Q: The target is a MerR family transcriptional regulator from Actinomycetes: MASNARGVFAISVAAEMASMEIQNLRVYERRGLIQPDRTAGGTRLYSPDDVDRLRRIGDLLEEGLNLVGIRHVLALEEEVAHLRRKLGR

The starting binder is an antibody Fv: VH: QVQLVQSGAEVKKPGASVKVSCKASGYFFLANFIHWVRQAPGQGLEWMGYIYGANGGAKYAQNFQDRVTMTRDTSISTAYMELSRLRSDDTAVYYCARGDDKGDEDTFLAYWGQGTTVTVSS VL: DIVMSQSPSSLSASVGDRVTITCKSSQSLYEDNDNKNLLAWYQQKPGKSPKLLIYWASTRASGVPDRFSGSGSGTDFTLTISSLQPEDFATYYCQQVFDGPTFGQGTKLEIK

Predicted structure:
Amino acid sequence: MASNARGVFAISVAAEMASMEIQNLRVYERRGLIQPDRTAGGTRLYSPDDVDRLRRIGDLLEEGLNLVGIRHVLALEEEVAHLRRKLGR
Amino acid sequence: QVQLVQSGAEVKKPGASVKVSCKASGYFFLANFIHWVRQAPGQGLEWMGYIYGANGGAKYAQNFQDRVTMTRDTSISTAYMELSRLRSDDTAVYYCARGDDKGDEDTFLAYWGQGTTVTVSS
Amino acid sequence: DIVMSQSPSSLSASVGDRVTITCKSSQSLYEDNDNKNLLAWYQQKPGKSPKLLIYWASTRASGVPDRFSGSGSGTDFTLTISSLQPEDFATYYCQQVFDGPTFGQGTKLEIK
Repeated sequence: MASNARGVFAISVAAEMASMEIQNLRVYERRGLIQPDRTAGGTRLYSPDDVDRLRRIGDLLEEGLNLVGIRHVLALEEEVAHLRRKLGR
Repeated sequence: QVQLVQSGAEVKKPGASVKVSCKASGYFFLANFIHWVRQAPGQGLEWMGYIYGANGGAKYAQNFQDRVTMTRDTSISTAYMELSRLRSDDTAVYYCARGDDKGDEDTFLAYWGQGTTVTVSS
Repeated sequence: DIVMSQSPSSLSASVGDRVTITCKSSQSLYEDNDNKNLLAWYQQKPGKSPKLLIYWASTRASGVPDRFSGSGSGTDFTLTISSLQPEDFATYYCQQVFDGPTFGQGTKLEIK
């Protein structure tokens, strides 16, 4: 199986997997919430980790956060996870 | 108050590398992108790429892809841009910039560093 | 790549004149999801960093005088200065942020 961080899904497949419209994935990329791989020709490729992140974005939207707030939450969650690894928890 | 303070001017020979720093203050570095934009003498603005604070994920403009590396040190809220295999046409002012992290206008470059002059000459 | 073309390349005008600068993109910058045009205008004075003037094609950034206005949609955009002031001597750039942000080549505004 390919790495969970490697882009393998076209945008239409990733959008379907995350139950989102394709245009939303482009907005999330532009706003810095997700960073898919690109082919040499510029075609977006999403990884399994990217799909998980899209689902998390969807959950936070349902909680009432706007995209700036979501970016802050995701950044803090990543920092907390990093600090926990340093502390062995 | 948002500030972006860049490292000082550099003089380099062709074939060398340069690393420019951009120290950020007054905002949440982890949740923000730092963009790099350069301007050759008498020329327009050219976007080089960006780096995300939290994970260090970067995107580079196609014509810099093979020579540029963007990094950051979150402990000191500092972004770096390194350009390798310098040529005389890399002589330019290099800016770091970011969007406003309030509201929906965060994709537009509201805050700019003072610029770093890099001169590449034999 | 989205190509941004500005015109004119340079312009001379007098204080009090109405000035118009245009910017054309190689593809539409209209974002259906947000109902916004993803275009900005910047002002740059000699020796200074660029300053954001207009975003979303027509929204003035904080602290920008109301003589500056932006208009247009899709591929054709305009920056207008309704009554030129001496401090408006500068170079003006458009920028798209629709996909892989790129700048226009700039328009140098000189005051007679």

How does it sit on the target?

A: Every structure and binding effect here is predicted, and none is measured. HC and LC mark the binder's heavy and light chains, each numbered sequentially.

HC Phe28, HC Leu30, HC Ala31 and HC Ala54 lie along the target's helix from Arg71 to Glu79, and HC Phe33 rests on target Gly32. Binder acids meet target arginines: HC Asp106 pairs with Arg31 and Arg71, LC Asp34 with Arg30, and LC Asp99 with Arg38. Each step is compared with the template, the best design so far.

Q: Does the binder attach better after HC D106I?

A: Yes, it is predicted to attach far better, and this becomes the template. The aspartate's salt bridges to target Arg31 and Arg71 give way to isoleucine packing against Gly32, while HC Glu105 gains a bridge to target Arg30. Glycine leaves the backbone exposed, so a nonpolar cover may suit this spot better than a charge.

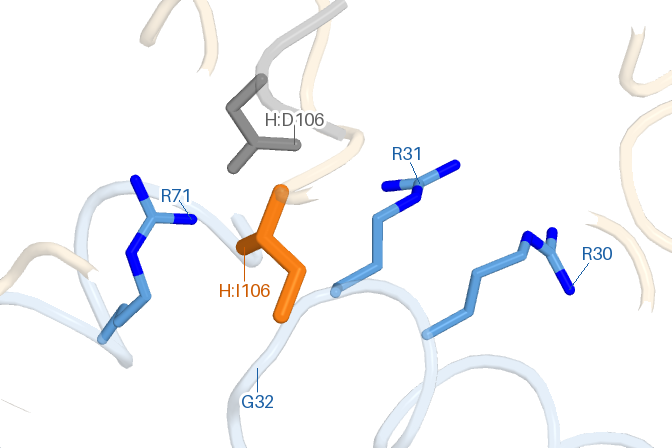
HC D106I near target Arg30, Arg31, Gly32 and Arg71, with the old side chain gray, the new one orange and target residues blue. Throughout, dashed lines are the polar contacts of just the one model drawn; only those that persist from model to model count as bonds in the text.

Q: Is the HC E105M variant predicted to bind more strongly?

A: No, it is expected to bind more weakly and is set aside. The glutamate bridges target Arg30 and Arg31, whereas methionine finds no lasting partner. HC Ile106 also leaves target Gly32, so the cost may extend beyond the lost charge.

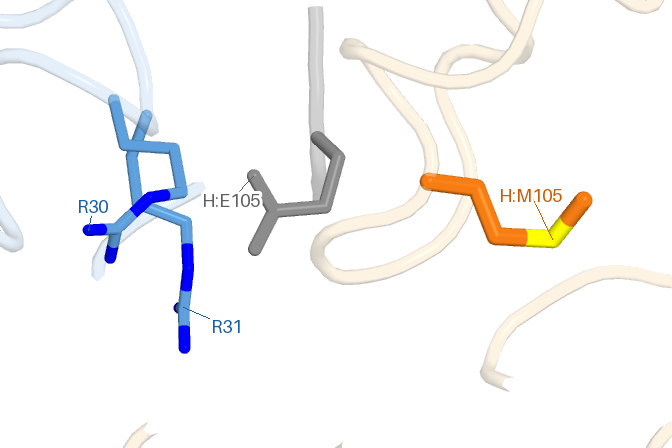
HC E105M with target Arg30 and Arg31.

Q: Would HC F33I leave binding unaffected?

A: No, predicted binding drops sharply, so phenylalanine stays. Its ring lies against target Gly32 and Gln35, while isoleucine only grazes Gly32. The shorter, branched side chain probably cannot span this patch.

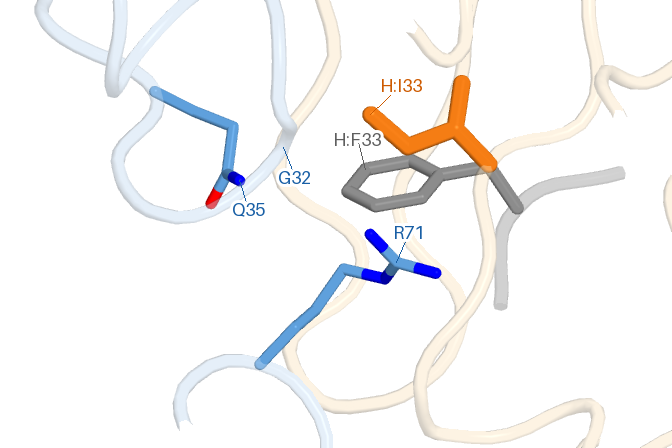
HC F33I with target Gly32, Gln35 and Arg71.

Q: Is HC E105W bad news for binding?

A: Yes, the prediction is worse, and the template stands. Tryptophan leans on target Arg71 in place of the bridges to Arg30 and Arg31. HC Phe33 loses target Gln35 and HC Ile106 loses target Gly32, suggesting that the bulk disturbs nearby packing.

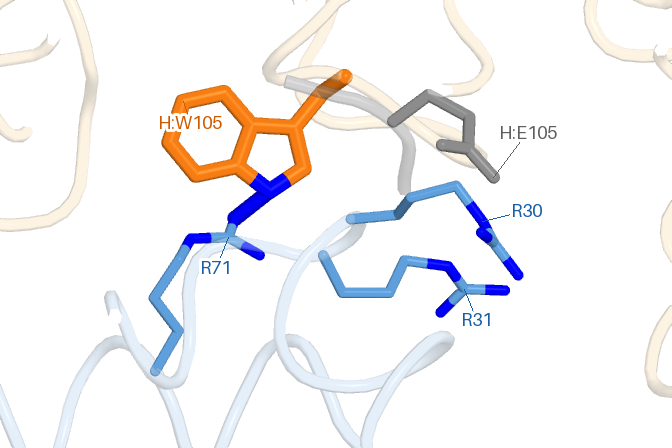
HC E105W with target Arg30, Arg31 and Arg71.

Q: Does HC G103S reduce affinity?

A: No, it greatly raises predicted affinity and joins the template. Glycine has no stable contact, and serine merely brushes target Arg31. Elsewhere, however, HC Asp104 gains a salt bridge to target Arg71, HC Lys59 gains one to target Asp37, and the backbones of HC Ile106 and target Arg30 form a hydrogen bond. Serine is less flexible than glycine and may steady the loop in a useful shape.

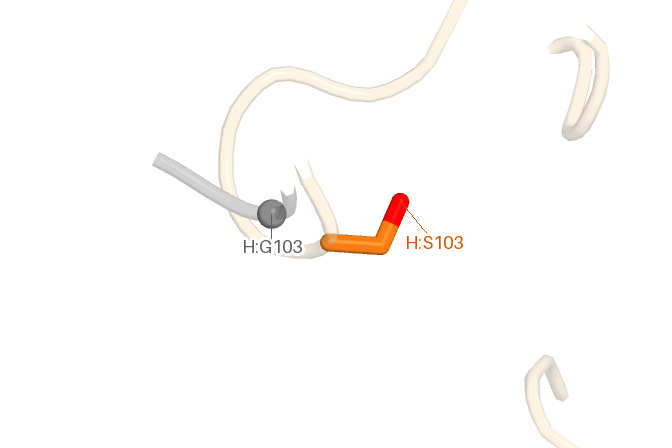
The site of HC G103S.

Q: On this template, does HC E105M make the binder attach better?

A: No, modelled attachment is about as before, and the mutation is not kept. The bridges to target Arg30 and Arg31 go, but this time methionine packs against both residues. That contact, with a new bridge from HC Asp101 to target Arg71, may offset the losses.

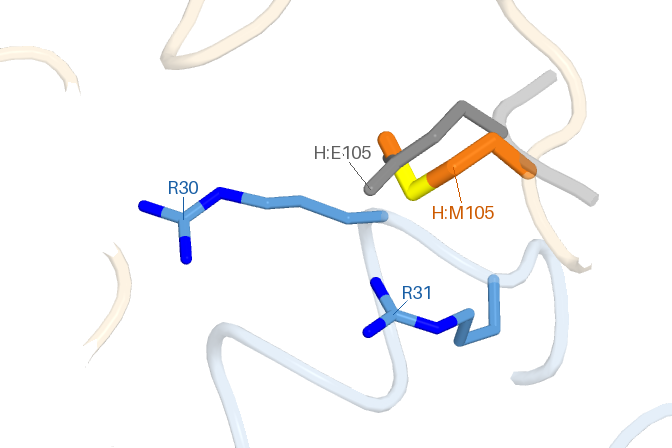
HC E105M beside target Arg30 and Arg31.

Q: And is HC E105W predicted to bind more strongly here?

A: No, it is computed to bind far more weakly and is dropped. Tryptophan also trades the bridges for packing on target Arg30 and Arg31, and the three bonds that arrive with HC Ser103 disappear. Methionine loses those too, so the difference may lie in the ring's bulk or the lack of a compensating HC Asp101 bridge.

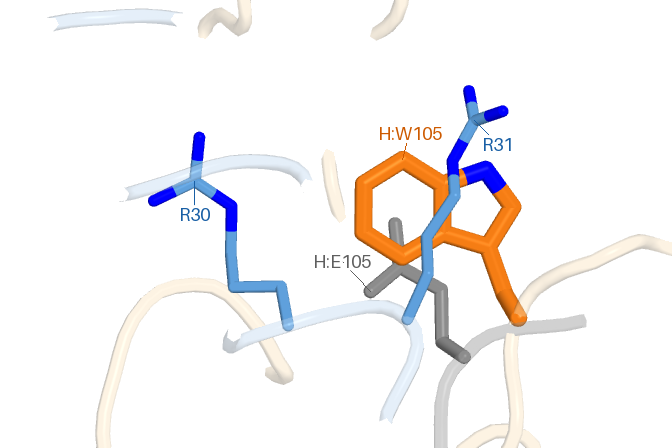
HC E105W beside target Arg30 and Arg31.

Q: Would HC D101E + LC N33F leave binding unchanged?

A: No, predicted binding falls, and neither is kept. HC Glu101 reaches target Arg71, where the aspartate has no regular partner. LC Phe33 gives up a hydrogen bond to target Asn24 and lies against Asn24, Val27 and Leu67. Salt bridges to target Asp37 and Arg26 vanish elsewhere, and neither mutation can be blamed alone.

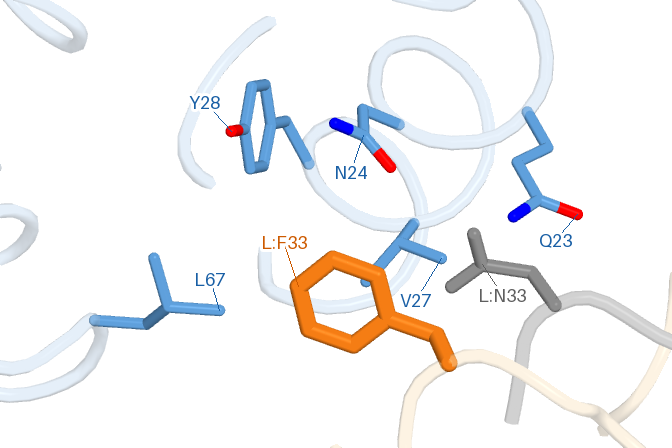
LC N33F with target Gln23, Asn24, Val27, Tyr28 and Leu67.

Q: Is LC D34F bad for binding?

A: Yes, modelled binding is weaker, so aspartate stays. A salt bridge to target Arg30 is exchanged for contact with Val27, and LC Glu31 loses its bridge to target Arg26. An acid seems better suited to this arginine-rich edge.

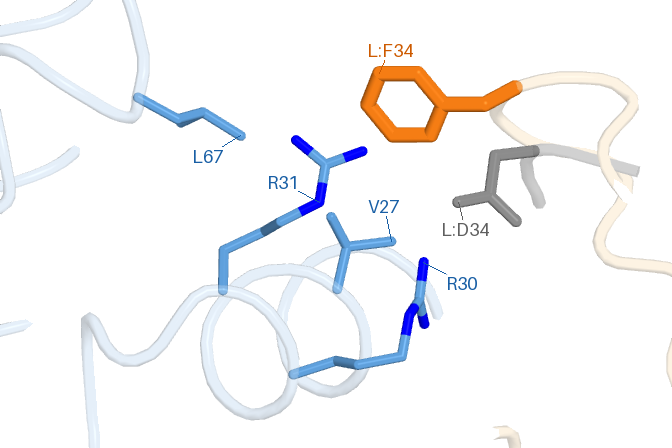
LC D34F with target Val27, Arg30, Arg31 and Leu67.

Q: Does LC N33Y lower affinity?

A: Yes, it lowers computed affinity and is left out. Tyrosine touches target Asn24, Val27, Tyr28 and Leu67 but lacks asparagine's hydrogen bond to Asn24. HC Ala54 and HC Asn55 lose contacts with target Glu78, so accommodating the ring may cost the fit elsewhere.

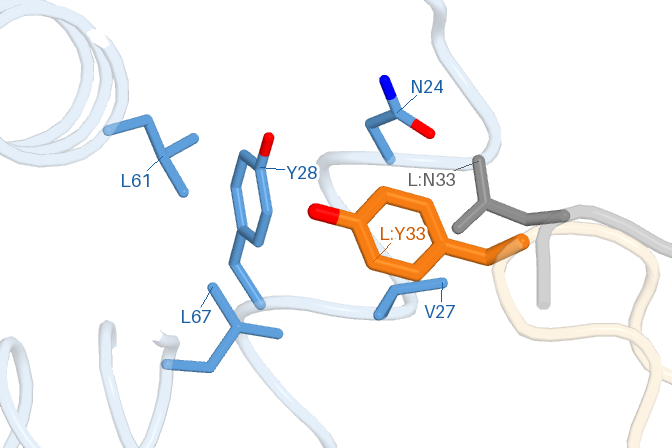
LC N33Y with target Asn24, Val27, Tyr28, Leu61 and Leu67.

Q: Does the binder attach better with HC F28T?

A: No, it is predicted to attach far less well, and the template holds. Phenylalanine covers target His72 and Leu76, while threonine reaches only His72. Uncovering the hydrophobic leucine is a likely cost, and HC Lys59 also loses its hold on target Gln35, Pro36 and Asp37.

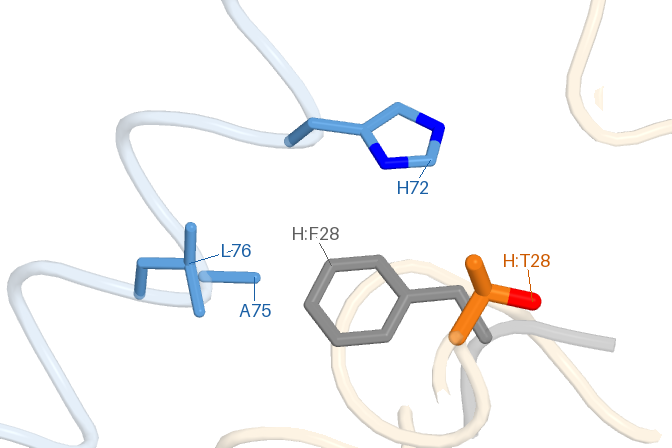
HC F28T with target His72, Ala75 and Leu76.

Q: Is the HC N55D variant expected to bind more strongly?

A: No, it appears comparable in the prediction and is not adopted. Aspartate still rests against target Glu78 but drops asparagine's hydrogen bond to it, which suggests that this bond contributes little.

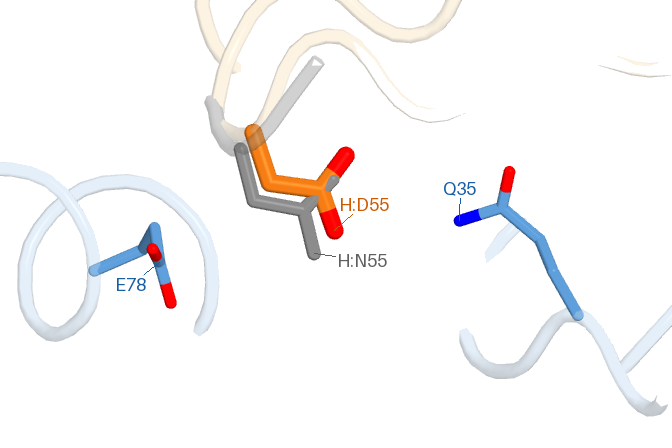
HC N55D with target Gln35 and Glu78.

Q: Is it true that HC D104S + HC E105I would leave binding unaffected?

A: No, predicted binding rises, and both enter the template. HC Ser104 gives up the bridge to target Arg71 and only skims the surface. HC Ile105 packs against target Arg31 instead of bridging Arg30 and Arg31. Meanwhile HC Asp101 takes over target Arg71 and touches Val68. One well-placed acid may be enough for this loop, though the credit belongs to the pair.

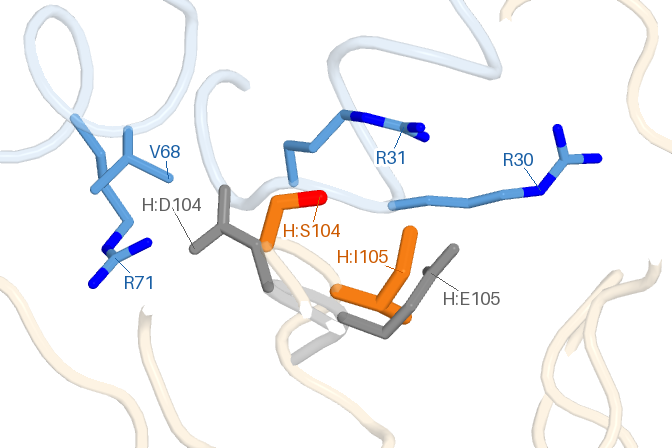
HC D104S + HC E105I with target Arg30, Arg31, Val68 and Arg71.

Q: Is HC F33L + HC S104D bad news for binding?

A: Yes, computed binding weakens, and both are discarded. Leucine loses target Gln35 and hardly reaches Gly32, while aspartate turns serine's faint contacts into a salt bridge with target Arg31. The missing ring is a plausible cause, given HC F33I, but this step does not separate the two.

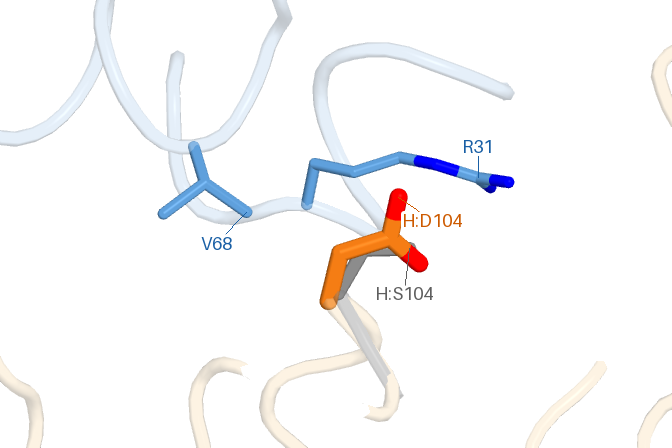
HC S104D with target Arg31 and Val68.

Q: Does HC Y50N + LC E31R reduce affinity?

A: Yes, predicted affinity falls steeply, so neither is kept. HC Asn50 retains little of tyrosine's packing on target Gln35. LC Arg31 replaces bridges to target Arg30 and Arg31 with a positive charge near Arg26 and Arg30. Lost packing and repulsion could both contribute.

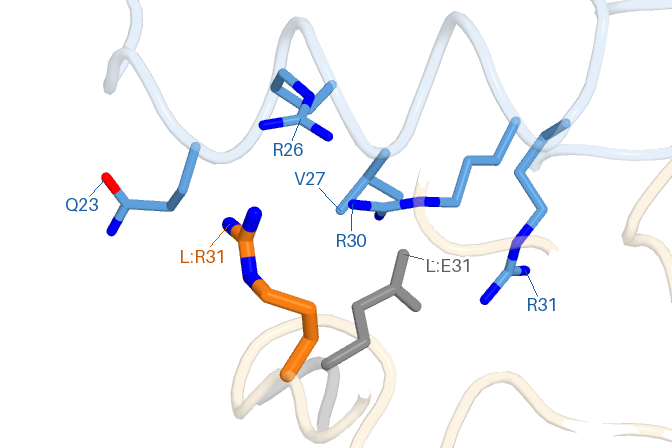
LC E31R with target Gln23, Arg26, Val27, Arg30 and Arg31.

Q: After HC A31P + LC N33F, does the binder attach better?

A: No, it is modelled to attach about as before, so the template is unchanged. Proline keeps alanine's backbone hydrogen bond to target Arg71 and adds contact with Ala75, while LC Phe33 extends from target Val27 to Leu67. These gains may be cancelled as HC Phe28 leaves target His72 and HC Ala54 leaves target Glu78.

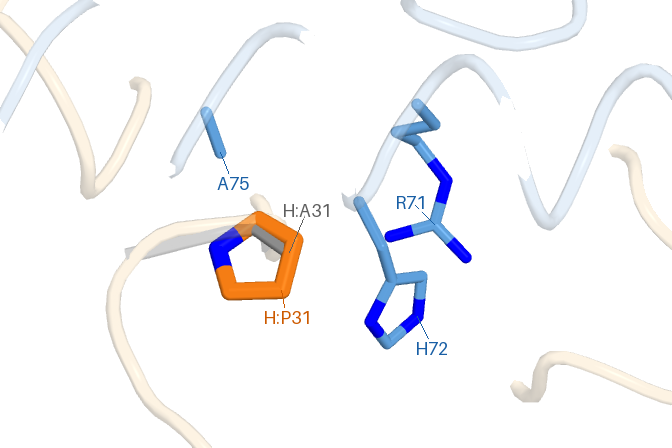
HC A31P with target Arg71, His72 and Ala75.

Q: Which design is best overall?

A: The one carrying HC G103S + HC D104S + HC E105I + HC D106I, predicted to bind far better than the start, with a confidently modelled interface: VH: QVQLVQSGAEVKKPGASVKVSCKASGYFFLANFIHWVRQAPGQGLEWMGYIYGANGGAKYAQNFQDRVTMTRDTSISTAYMELSRLRSDDTAVYYCARGDDKSSIITFLAYWGQGTTVTVSS VL: DIVMSQSPSSLSASVGDRVTITCKSSQSLYEDNDNKNLLAWYQQKPGKSPKLLIYWASTRASGVPDRFSGSGSGTDFTLTISSLQPEDFATYYCQQVFDGPTFGQGTKLEIK

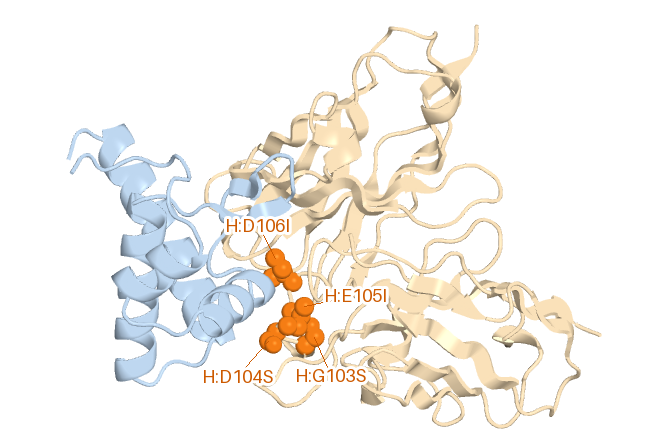
The final complex, with the target pale blue, the binder pale orange and side chains that differ from the start as orange spheres.

Q: What does this target want from a binder?

A: The predictions favor aromatic rings at HC 28, over target His72 and Leu76, and at HC 33, over target Gly32 and Gln35. In the third heavy-chain loop they favor serine at HC 103, isoleucine at HC 106 against target Arg31 and Gly32, and HC Ser104 together with HC Ile105. Acids surround this packing: HC Asp101 meets target Arg71, LC Glu31 and LC Asp34 serve the target's Arg30 and Arg31 patch, and LC Asp99 meets target Arg38 and Arg44.

They argue against shrinking either phenylalanine, tryptophan at HC 105, phenylalanine at LC 34 and, less certainly, a positive charge at LC 31. Aromatic rings at LC 33 reach more of the target, but no variant carrying one improves predicted binding.